Q: The target is UPF0102 protein A2365_01075 from the Parcubacteria group, possibly one domain of it: MDGKKKKNNKKLGKIGEEMAEDFLKKKGYDVVDRNFRTKWGEIDLVCRKKDVIIFVEVKTRIGEKFGLPEDAFNKDKMFRLRRNADAYMAFNAKQFSSYKIEGVCIVMDERELDRARRIDHYEDLN

The starting binder is a nanobody: DVQLQESGGGLVQAGGSLRLSCAASGSLLSFFNVGWWRQAPGKEREFVARINDDGETFLADSVKGRFTISIDSAENTLALQMNRLKPEDTAVYYCFAFSETTYWGQGTQVTVSS

Folding the sequences together gives this model.
């Protein structure tokens, strides 16, 4: 196995999460938590806009992607996201009345891996 | 049923330091997340600091560089070292432990005078 490729993907994912956080703040999102562990995995970003909590999954890739949203958020991933959301709501249910799940895809420049070529925001993942 | 008890709160001058401690009746290392939230009067609870089960720490932007979170596994206590305190840090600080359910402490008051 190529341990260097896995290490580069983790660094790229962290950079992408920082970009996504910055992007969402500029759209009026308040980032209230990040990288929250559950038994179903990890919630990348927990945001708030008004009285709605918003769970955001961040995807980072190199180069252009022409696929449909389902290529970014398949059935198994959405199941885990909903389980994570339910767990967080049980943790903080008294503070928030409802939630949304959103996605942010960071498309990195293939030649400049610290620059995003495009950021796609999916506001209705269920 | 896990019980959490905070201690170490009090009144401190701006620029000063306090160390909060949270004693637990069950192993803190068995939780996915342990940490601190705080609530100022008339405001919503806000995240302060957390340690996950891998030992990674996470701090709110407002406290980075000033606060440090740690677990003493031998004493089974969670600590929050708070340095260079500001009046804006005035709040009730709550210890929490999370896995499939959440346990909260009763809270300890921290007041930072200017």
């Amino acid at each position: 196995m190529d341990g260097k490729k896995k290490k580069n993907n983790k660094k790229l994912g962290k950079i992408g999460e920082e970009m996504a956080e910055d992007f969402l703040k500029k759209k009026g999102y308040d980032v209230v938590d990040r990288n929250f562990r559950t038994k179903w995995g990890e919630i990348d970003l927990v945001c708030r806009k008004k009285d709605v909590i918003i769970f955001v999954e961040v995807k980072t890739r190199i180069g252009e992607k022409f696929g449909l949203p389902e290529d970014a958020f398949n059935k198994d991933k959405m199941f885990r996201l909903r389980r994570n959301a339910d767990a967080y709501m049980a943790f903080n249910a008294k503070q928030f009345s409802s939630y949304k799940i959103e996605g942010v895809c960071i498309v990195m420049d293939e030649r400049e891996l610290d620059r995003a070529r495009r950021i796609d925001h999916y506001e209705d993942l269920n | 049923d896990v019980q959490l008890q905070e201690s170490g709160g009090g009144l401190v001058q701006a620029g000063g330091s306090l160390r909060l401690s949270c004693a637990a009746s069950g192993s803190l290392l068995s939780f996915f997340n342990v940490g601190w939230w705080r609530q100022a009067p008339g405001k919503e609870r806000e995240f302060v600091a957390r340690i996950n089960d891998d030992g990674e720490t996470f701090l709110a932007d407002s406290v980075k560089g000033r606060f440090t979170i740690s677990i003493d596994s031998a004493e089974n206590t969670l600590a929050l070292q708070m340095n260079r305190l500001k009046p804006e840090d005035t709040a009730v600080y709550y210890c929490f432990a999370f896995s499939e359910t959440t346990y909260w402490g009763q809270g300890t008051q921290v007041t930072v005078s200017s």

How does it sit?

A: All structures and binding effects here are computed estimates, untested by experiment. Numbering runs sequentially along each chain, without an antibody scheme. The binder's CDR1 and CDR2 lie along the target's Asp33 to Lys39, a strand running into a loop. CDR3 and the binder's framework Trp37 and Trp104 gather around Phe91 on a target helix, while other framework residues form salt bridges.

Q: In the first round, is binding lost with p.Phe32Tyr/p.Asp54Lys?

A: No, a gain is predicted, and both substitutions carry forward. In CDR1, Tyr32 rests against the target's Arg37, Thr38 and Lys39, as phenylalanine did. In CDR2, position 54 trades a salt bridge with target Arg37 for one with target Glu42, and packs against Arg37 despite their like charges. The new pairing may help, but neither substitution can be credited alone.

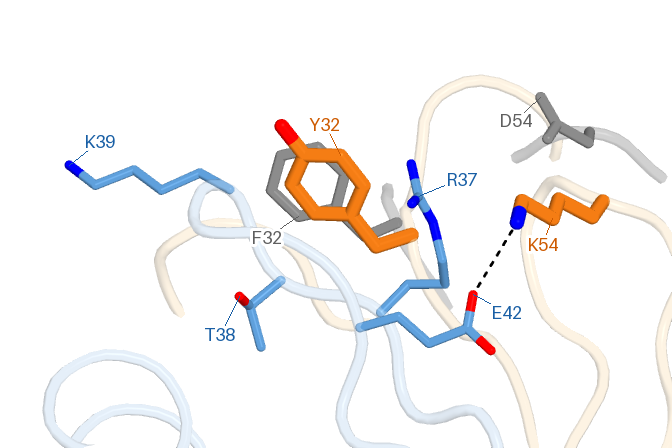
Substitutions p.Phe32Tyr/p.Asp54Lys near target Arg37, Thr38, Lys39 and Glu42, with old side chains gray, new ones orange and target residues blue. Only one of the repeated predictions is pictured each time, with dashes for its possible hydrogen bonds; the text follows the consensus of the predictions, so the two can differ.

Q: What would you expect p.Leu59Trp to do to binding, if anything?

A: Probably nothing, going by the prediction. Neither residue at this CDR2 position makes lasting contact with the target, so the larger ring seems to have nothing to grip. Leu59 stays.

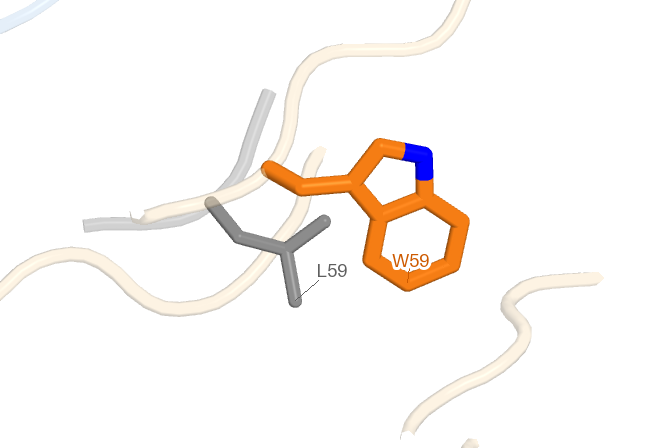
The p.Leu59Trp site, with no target residue near enough to draw.

Q: Does the binder bind better with p.Phe58Ile/p.Glu100Arg?

A: No, it is predicted to bind far worse, with no reliable placement on the target. In the best design so far, CDR2's Phe58 lies on target Val32, Asp33 and Arg34, and CDR3's Glu100 pairs with target Lys39. Arginine could turn that attraction into repulsion, though isoleucine may contribute. Both are dropped.

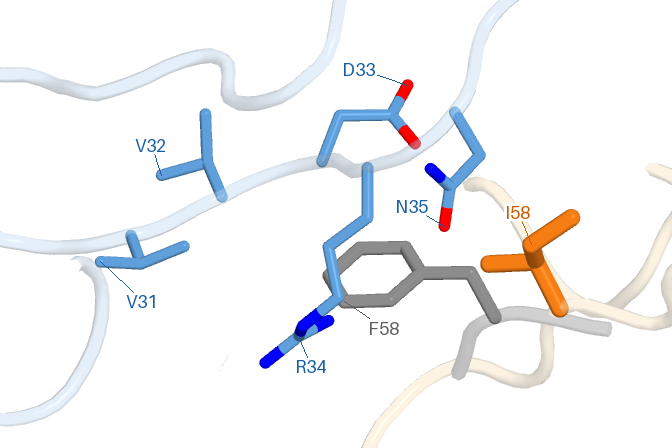
Substitution p.Phe58Ile beside target Val31 through Asn35.

Q: Is p.Arg50Thr likely to be harmful?

A: Yes, the model expects weaker binding. CDR2's Arg50 forms a salt bridge with target Asp33, hydrogen-bonds to the backbone of target Arg34 and Asn35, and packs against target Phe36. Threonine only grazes Asp33, presumably being too short and lacking the charge. Arg50 stays.

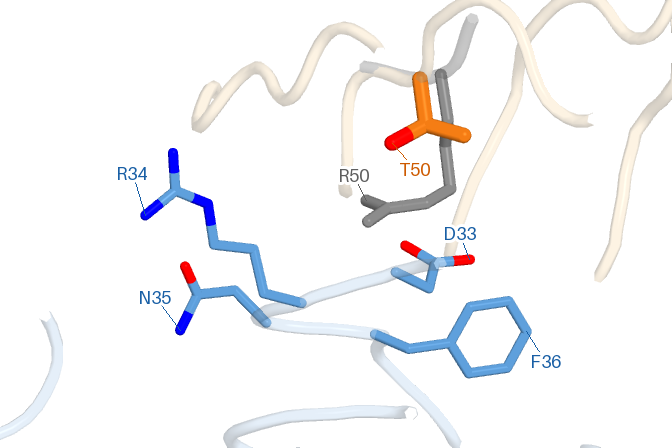
Substitution p.Arg50Thr facing target Asp33 through Phe36.

Q: Is binding enhanced by p.Tyr32Glu?

A: No, it is predicted to diminish. Glutamate still touches target Arg37 and Thr38 but loses Lys39, and forms no salt bridge despite the positive neighbours. A broad ring apparently suits this surface better, so Tyr32 stays.

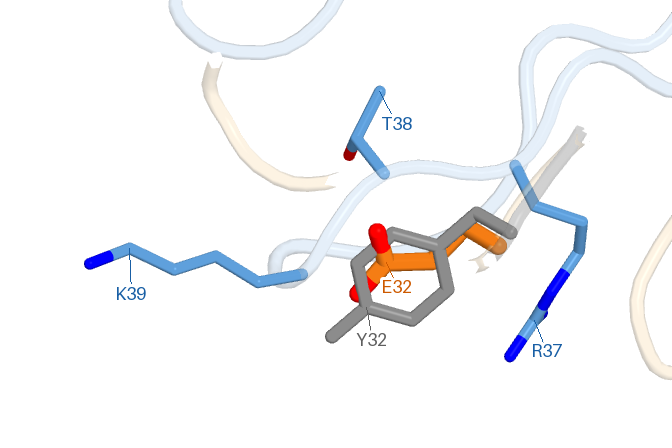
Substitution p.Tyr32Glu beside target Arg37, Thr38 and Lys39.

Q: Is binding lost with p.Phe58Asp?

A: No, it is predicted to improve, making this the best design so far. Where the ring covered target Val32 to Arg34, aspartate sits against Arg34 and Asn35 and hydrogen-bonds to Asn35. The binder's Phe47 now meets target Asp33, its Leu59 backbone bonds to Arg34, and its Glu44 pairs with target Arg48. A small polar group may let the binder settle better along this polar edge.

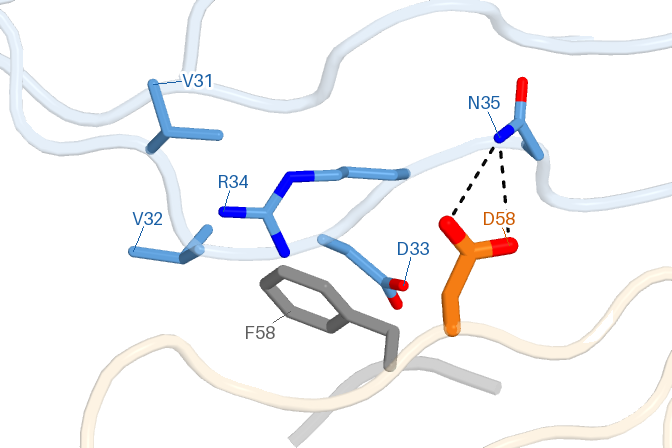
Substitution p.Phe58Asp alongside target Val31 through Asn35.

Q: What should p.Phe98Glu do to binding strength?

A: Probably weaken it greatly, since the model finds no dependable pose. CDR3's Phe98 nestles against target Phe36, Thr38 and Phe91. Glutamate would remove the ring and put a charge among aromatic side chains, a likely costly exchange. Phe98 stays.

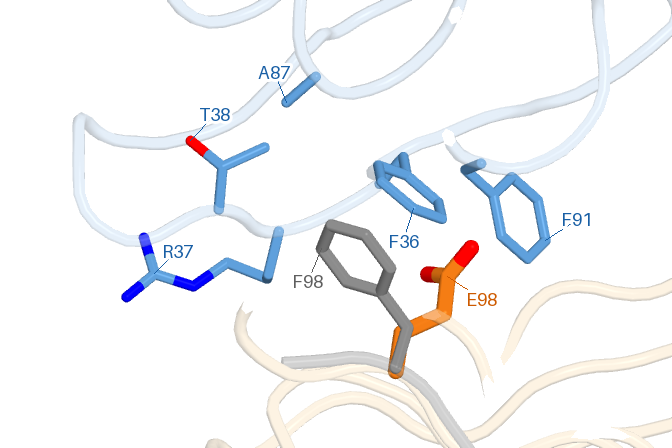
The p.Phe98Glu variant laid onto the earlier pose, with target Phe36, Arg37, Thr38, Ala87 and Phe91.

Q: Does the binder hold the target better with p.Lys54Asn/p.Phe96Arg?

A: No, the prediction is far worse, with no convincing complex. Asparagine cannot keep Lys54's salt bridge to target Glu42, and arginine puts a charge where CDR3's Phe96 meets target Phe91. Either could be responsible, and neither is kept.

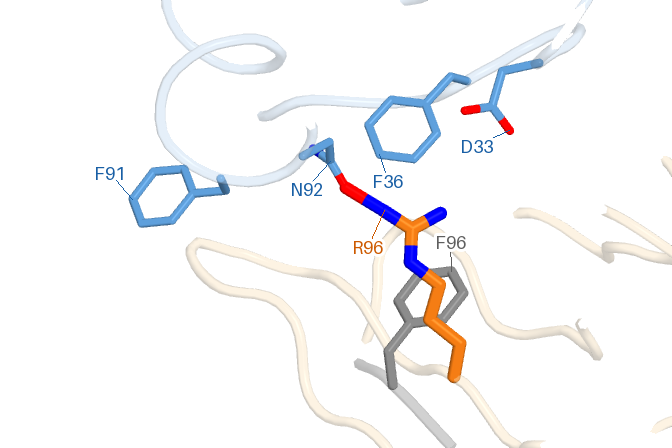
Substitution p.Phe96Arg near target Asp33, Phe36, Phe91 and Asn92.

Q: Is p.Glu56Asp/p.Thr102Leu likely to hurt?

A: Yes, severe harm is predicted, and the pose becomes uncertain. CDR2's Glu56 sits near the like-charged target Glu42, and CDR3's Thr102 touches target Phe91. Leucine might crowd that ring, but the contacts don't explain so large a loss. Both are discarded.

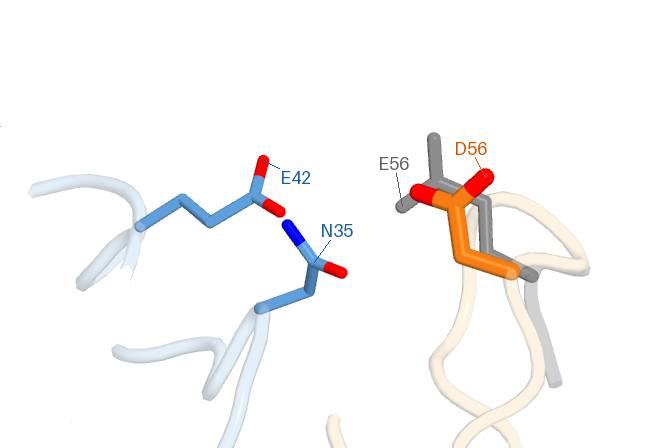
Substitution p.Glu56Asp near target Asn35 and Glu42.

Q: Does p.Glu100Asp enhance binding?

A: No, predicted binding is essentially unaltered. The shorter acid gives up the salt bridge to target Lys39 and has no stable partner, suggesting that this bridge contributes little. The best design so far keeps Glu100.

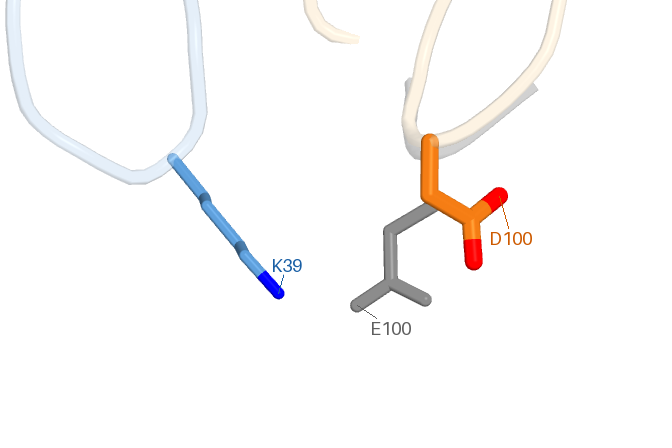
Substitution p.Glu100Asp with target Lys39.

Q: Is binding lost with p.Phe96Asn/p.Phe98Leu?

A: Yes, predicted binding declines steeply, leaving no trustworthy pose. Both CDR3 rings press on target Phe91, and Phe98 also reaches target Phe36 and Thr38. A polar amide and a smaller aliphatic chain probably cannot replace that packing, though their shares of the loss are unknown. Both rings stay.

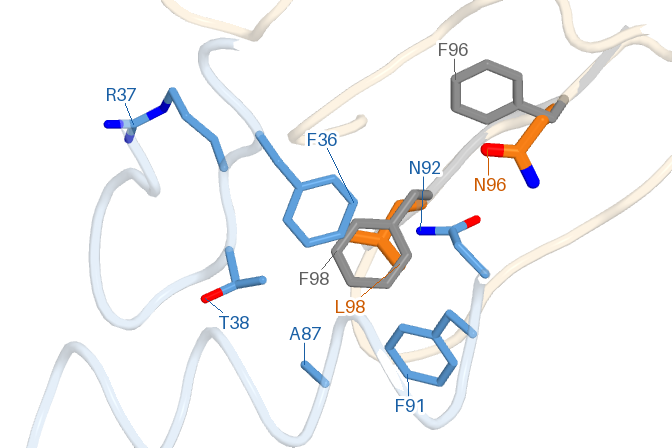
Substitutions p.Phe96Asn/p.Phe98Leu with target Phe36, Arg37, Thr38, Ala87, Phe91 and Asn92.

Q: What effect would you expect from p.Tyr32Trp/p.Asn52Asp?

A: Probably much weaker binding, as no firm pose is predicted. CDR2's Asn52 touches target Arg37 and hydrogen-bonds to the backbone of target Asn35. Aspartate lacks the amide's hydrogen-bond donor, while tryptophan may be too bulky for Tyr32's place on the target loop. The pair is set aside.

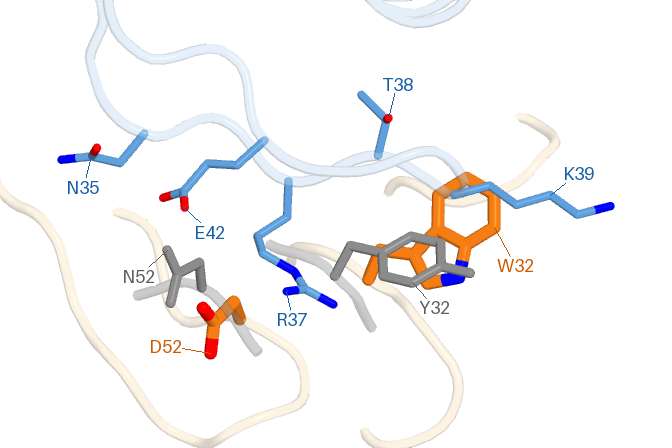
Substitutions p.Tyr32Trp/p.Asn52Asp near target Asn35, Arg37, Thr38, Lys39 and Glu42.

Q: Is binding better with p.Asn33Asp?

A: No, it is modelled as far worse, without a settled pose. The binder's Asn33, in CDR1, packs against target Phe36 and Arg37 and hydrogen-bonds to the Arg37 backbone. Aspartate has nearly the same shape, so the added charge or missing donor is the likely cause. Asn33 stays.

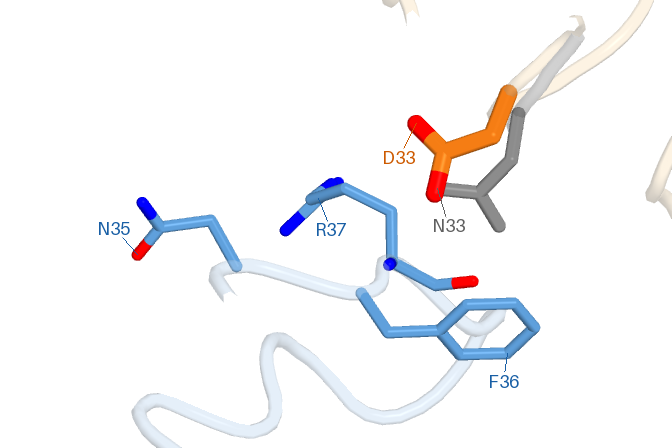
The p.Asn33Asp variant laid onto the earlier pose, with target Asn35, Phe36 and Arg37.

Q: Is p.Tyr32Trp/p.Asn52Leu likely to be harmful?

A: Yes, very harmful in the prediction, which gives no reliable complex. Leucine's side chain cannot hydrogen-bond to the backbone of target Asn35. Both Trp32 variants also replace Asn52, so the larger ring and the lost amide cannot be separated. Neither substitution is kept.

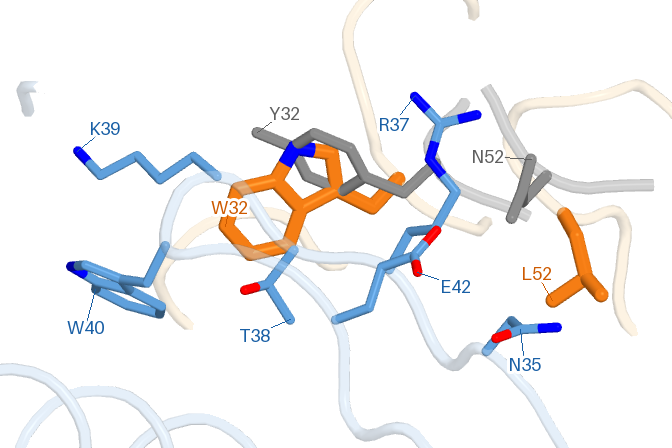
Substitutions p.Tyr32Trp/p.Asn52Leu near target Asn35, Arg37 through Trp40, and Glu42.

Q: Is binding enhanced by p.Phe98Tyr/p.Thr102Arg?

A: No, it is expected to be greatly diminished, with the placement unresolved. Both binder positions touch target Phe91. An added hydroxyl and a long charged chain could each disturb that nonpolar packing, so the cause is open. Both are dropped.

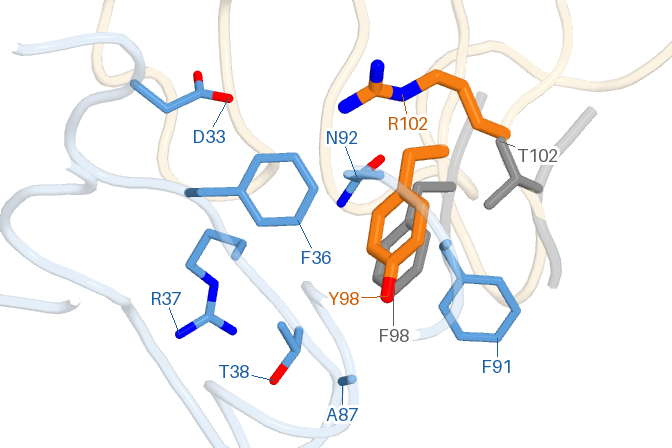
Substitutions p.Phe98Tyr/p.Thr102Arg with target Asp33, Phe36, Arg37, Thr38, Ala87, Phe91 and Asn92.

Q: Is binding lost with p.Asn33Thr/p.Asp58Asn?

A: Yes, a sharp decline is predicted, and no clear pose emerges. Threonine may not reach the backbone of target Arg37 as Asn33 does, while Asn58 removes a negative charge beside target Arg34 and Asn35. The earlier loss at binder position 33 makes threonine suspect without isolating it. Neither carries forward.

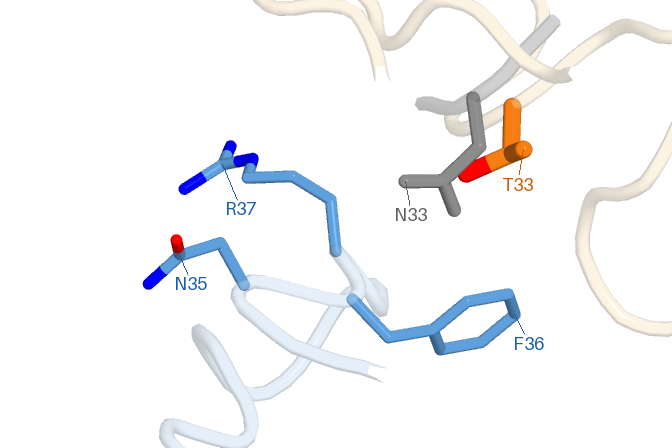
Substitution p.Asn33Thr facing target Asn35, Phe36 and Arg37.

Q: What would p.Tyr32Asp do to binding, if anything?

A: Probably weaken it greatly, and the modelled binder adopts a different pose. Instead of lying along target Arg37, Thr38 and Lys39, the residue forms a salt bridge with Lys39 and touches target Phe91. As with glutamate, an acid seems a poor replacement for the ring, even with a charged partner. Tyr32 stays.

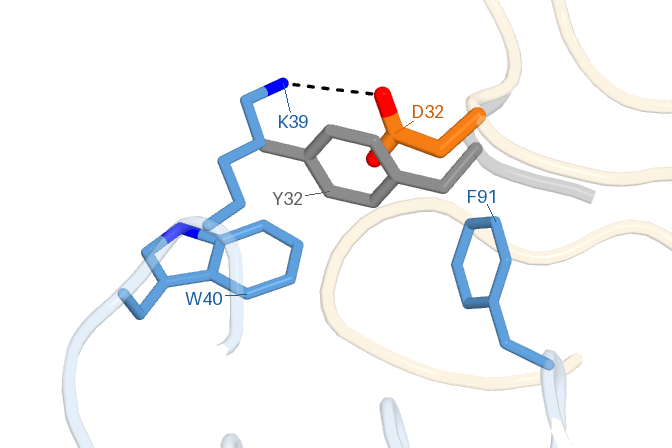
The p.Tyr32Asp site with the old binder laid onto the new pose, showing target Lys39, Trp40 and Phe91.

Q: Does the binder bind better with p.Arg50Lys/p.Glu100Asp?

A: Yes, far better by prediction, and both carry forward. Lys50 keeps the salt bridge to target Asp33, the bond to the Arg34 backbone and the packing on Phe36, losing the bond to the Asn35 backbone. Asp100 only brushes target Lys39. Since Asp100 alone made little difference, lysine is the likely source, perhaps acting together with it. Its slimmer tip may fit better, but the contacts don't explain the size of the gain.

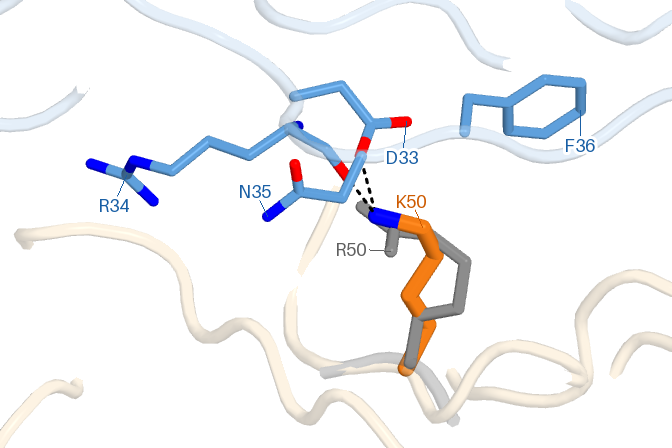
Substitution p.Arg50Lys facing target Asp33 through Phe36.

Q: Is p.Asp53Lys/p.Phe98Tyr likely to do harm?

A: Yes, the predicted loss is large, with no credible pose. CDR2's Asp53 forms a salt bridge with target Arg37, which lysine would tend to repel. Tyr98 again adds a hydroxyl near target Phe36 and Phe91, but it never appears alone, so its share is uncertain. Both are discarded.

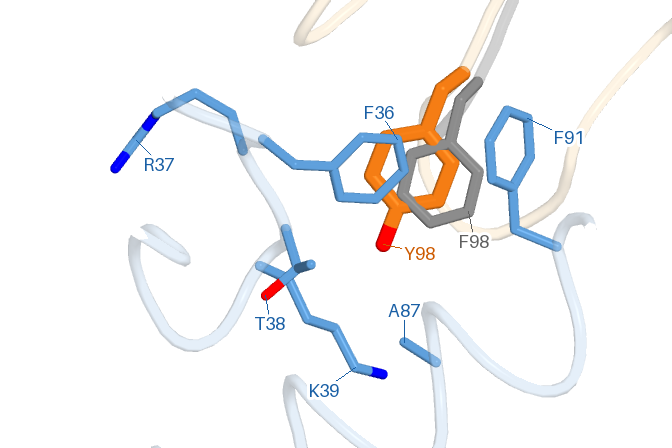
The variant carrying p.Phe98Tyr laid onto the earlier pose, with target Phe36 through Lys39, Ala87 and Phe91.

Q: Which design is best overall?

A: The one carrying p.Phe32Tyr/p.Arg50Lys/p.Asp54Lys/p.Phe58Asp/p.Glu100Asp, which has a confidently modelled interface and is predicted to bind far better than the start: DVQLQESGGGLVQAGGSLRLSCAASGSLLSFYNVGWWRQAPGKEREFVAKINDKGETDLADSVKGRFTISIDSAENTLALQMNRLKPEDTAVYYCFAFSDTTYWGQGTQVTVSS

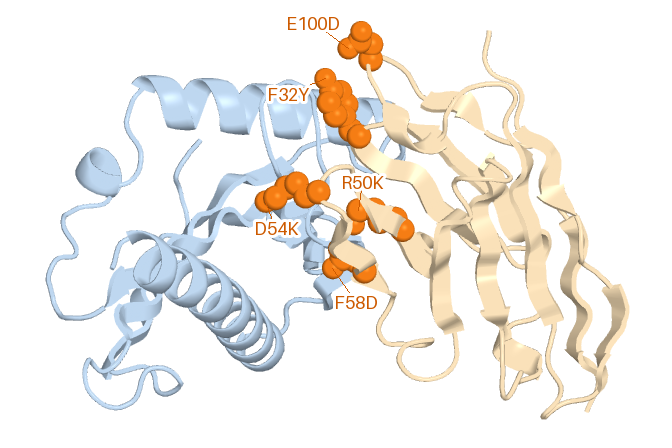
The whole final complex, target pale blue and binder pale orange, with side chains that differ from the start as orange spheres.

Q: What does this target want from a binder?

A: Along the target's Asp33 to Lys39, the predictions favor well-matched polar groups. Binder position 50 suits a long positive side chain reaching target Asp33, with lysine apparently ahead of arginine. Position 58 prefers aspartate to phenylalanine beside target Arg34 and Asn35. Asparagines at binder positions 33 and 52 bond to the target's backbone, and tyrosine at 32 covers its loop. The binder's Asp53 and Lys54 pair with target Arg37 and Glu42, although the evidence for these and for Asn52 comes only from combined substitutions.

Around target Phe36 and Phe91, the predictions favor keeping the binder's aromatic cluster, most clearly Phe98, supported by Phe96, Trp37, Trp104 and the small Thr102. There is some latitude at binder position 59, and either acid serves at 100.

They argue against acids at binder positions 32, 33 and 98, and against a short neutral residue at 50. Added bulk or charge near target Phe91 also looks risky, on the less certain evidence of paired substitutions. A nearby opposite charge on the target is not enough reason to give up a well-seated ring or a hydrogen bond to its backbone.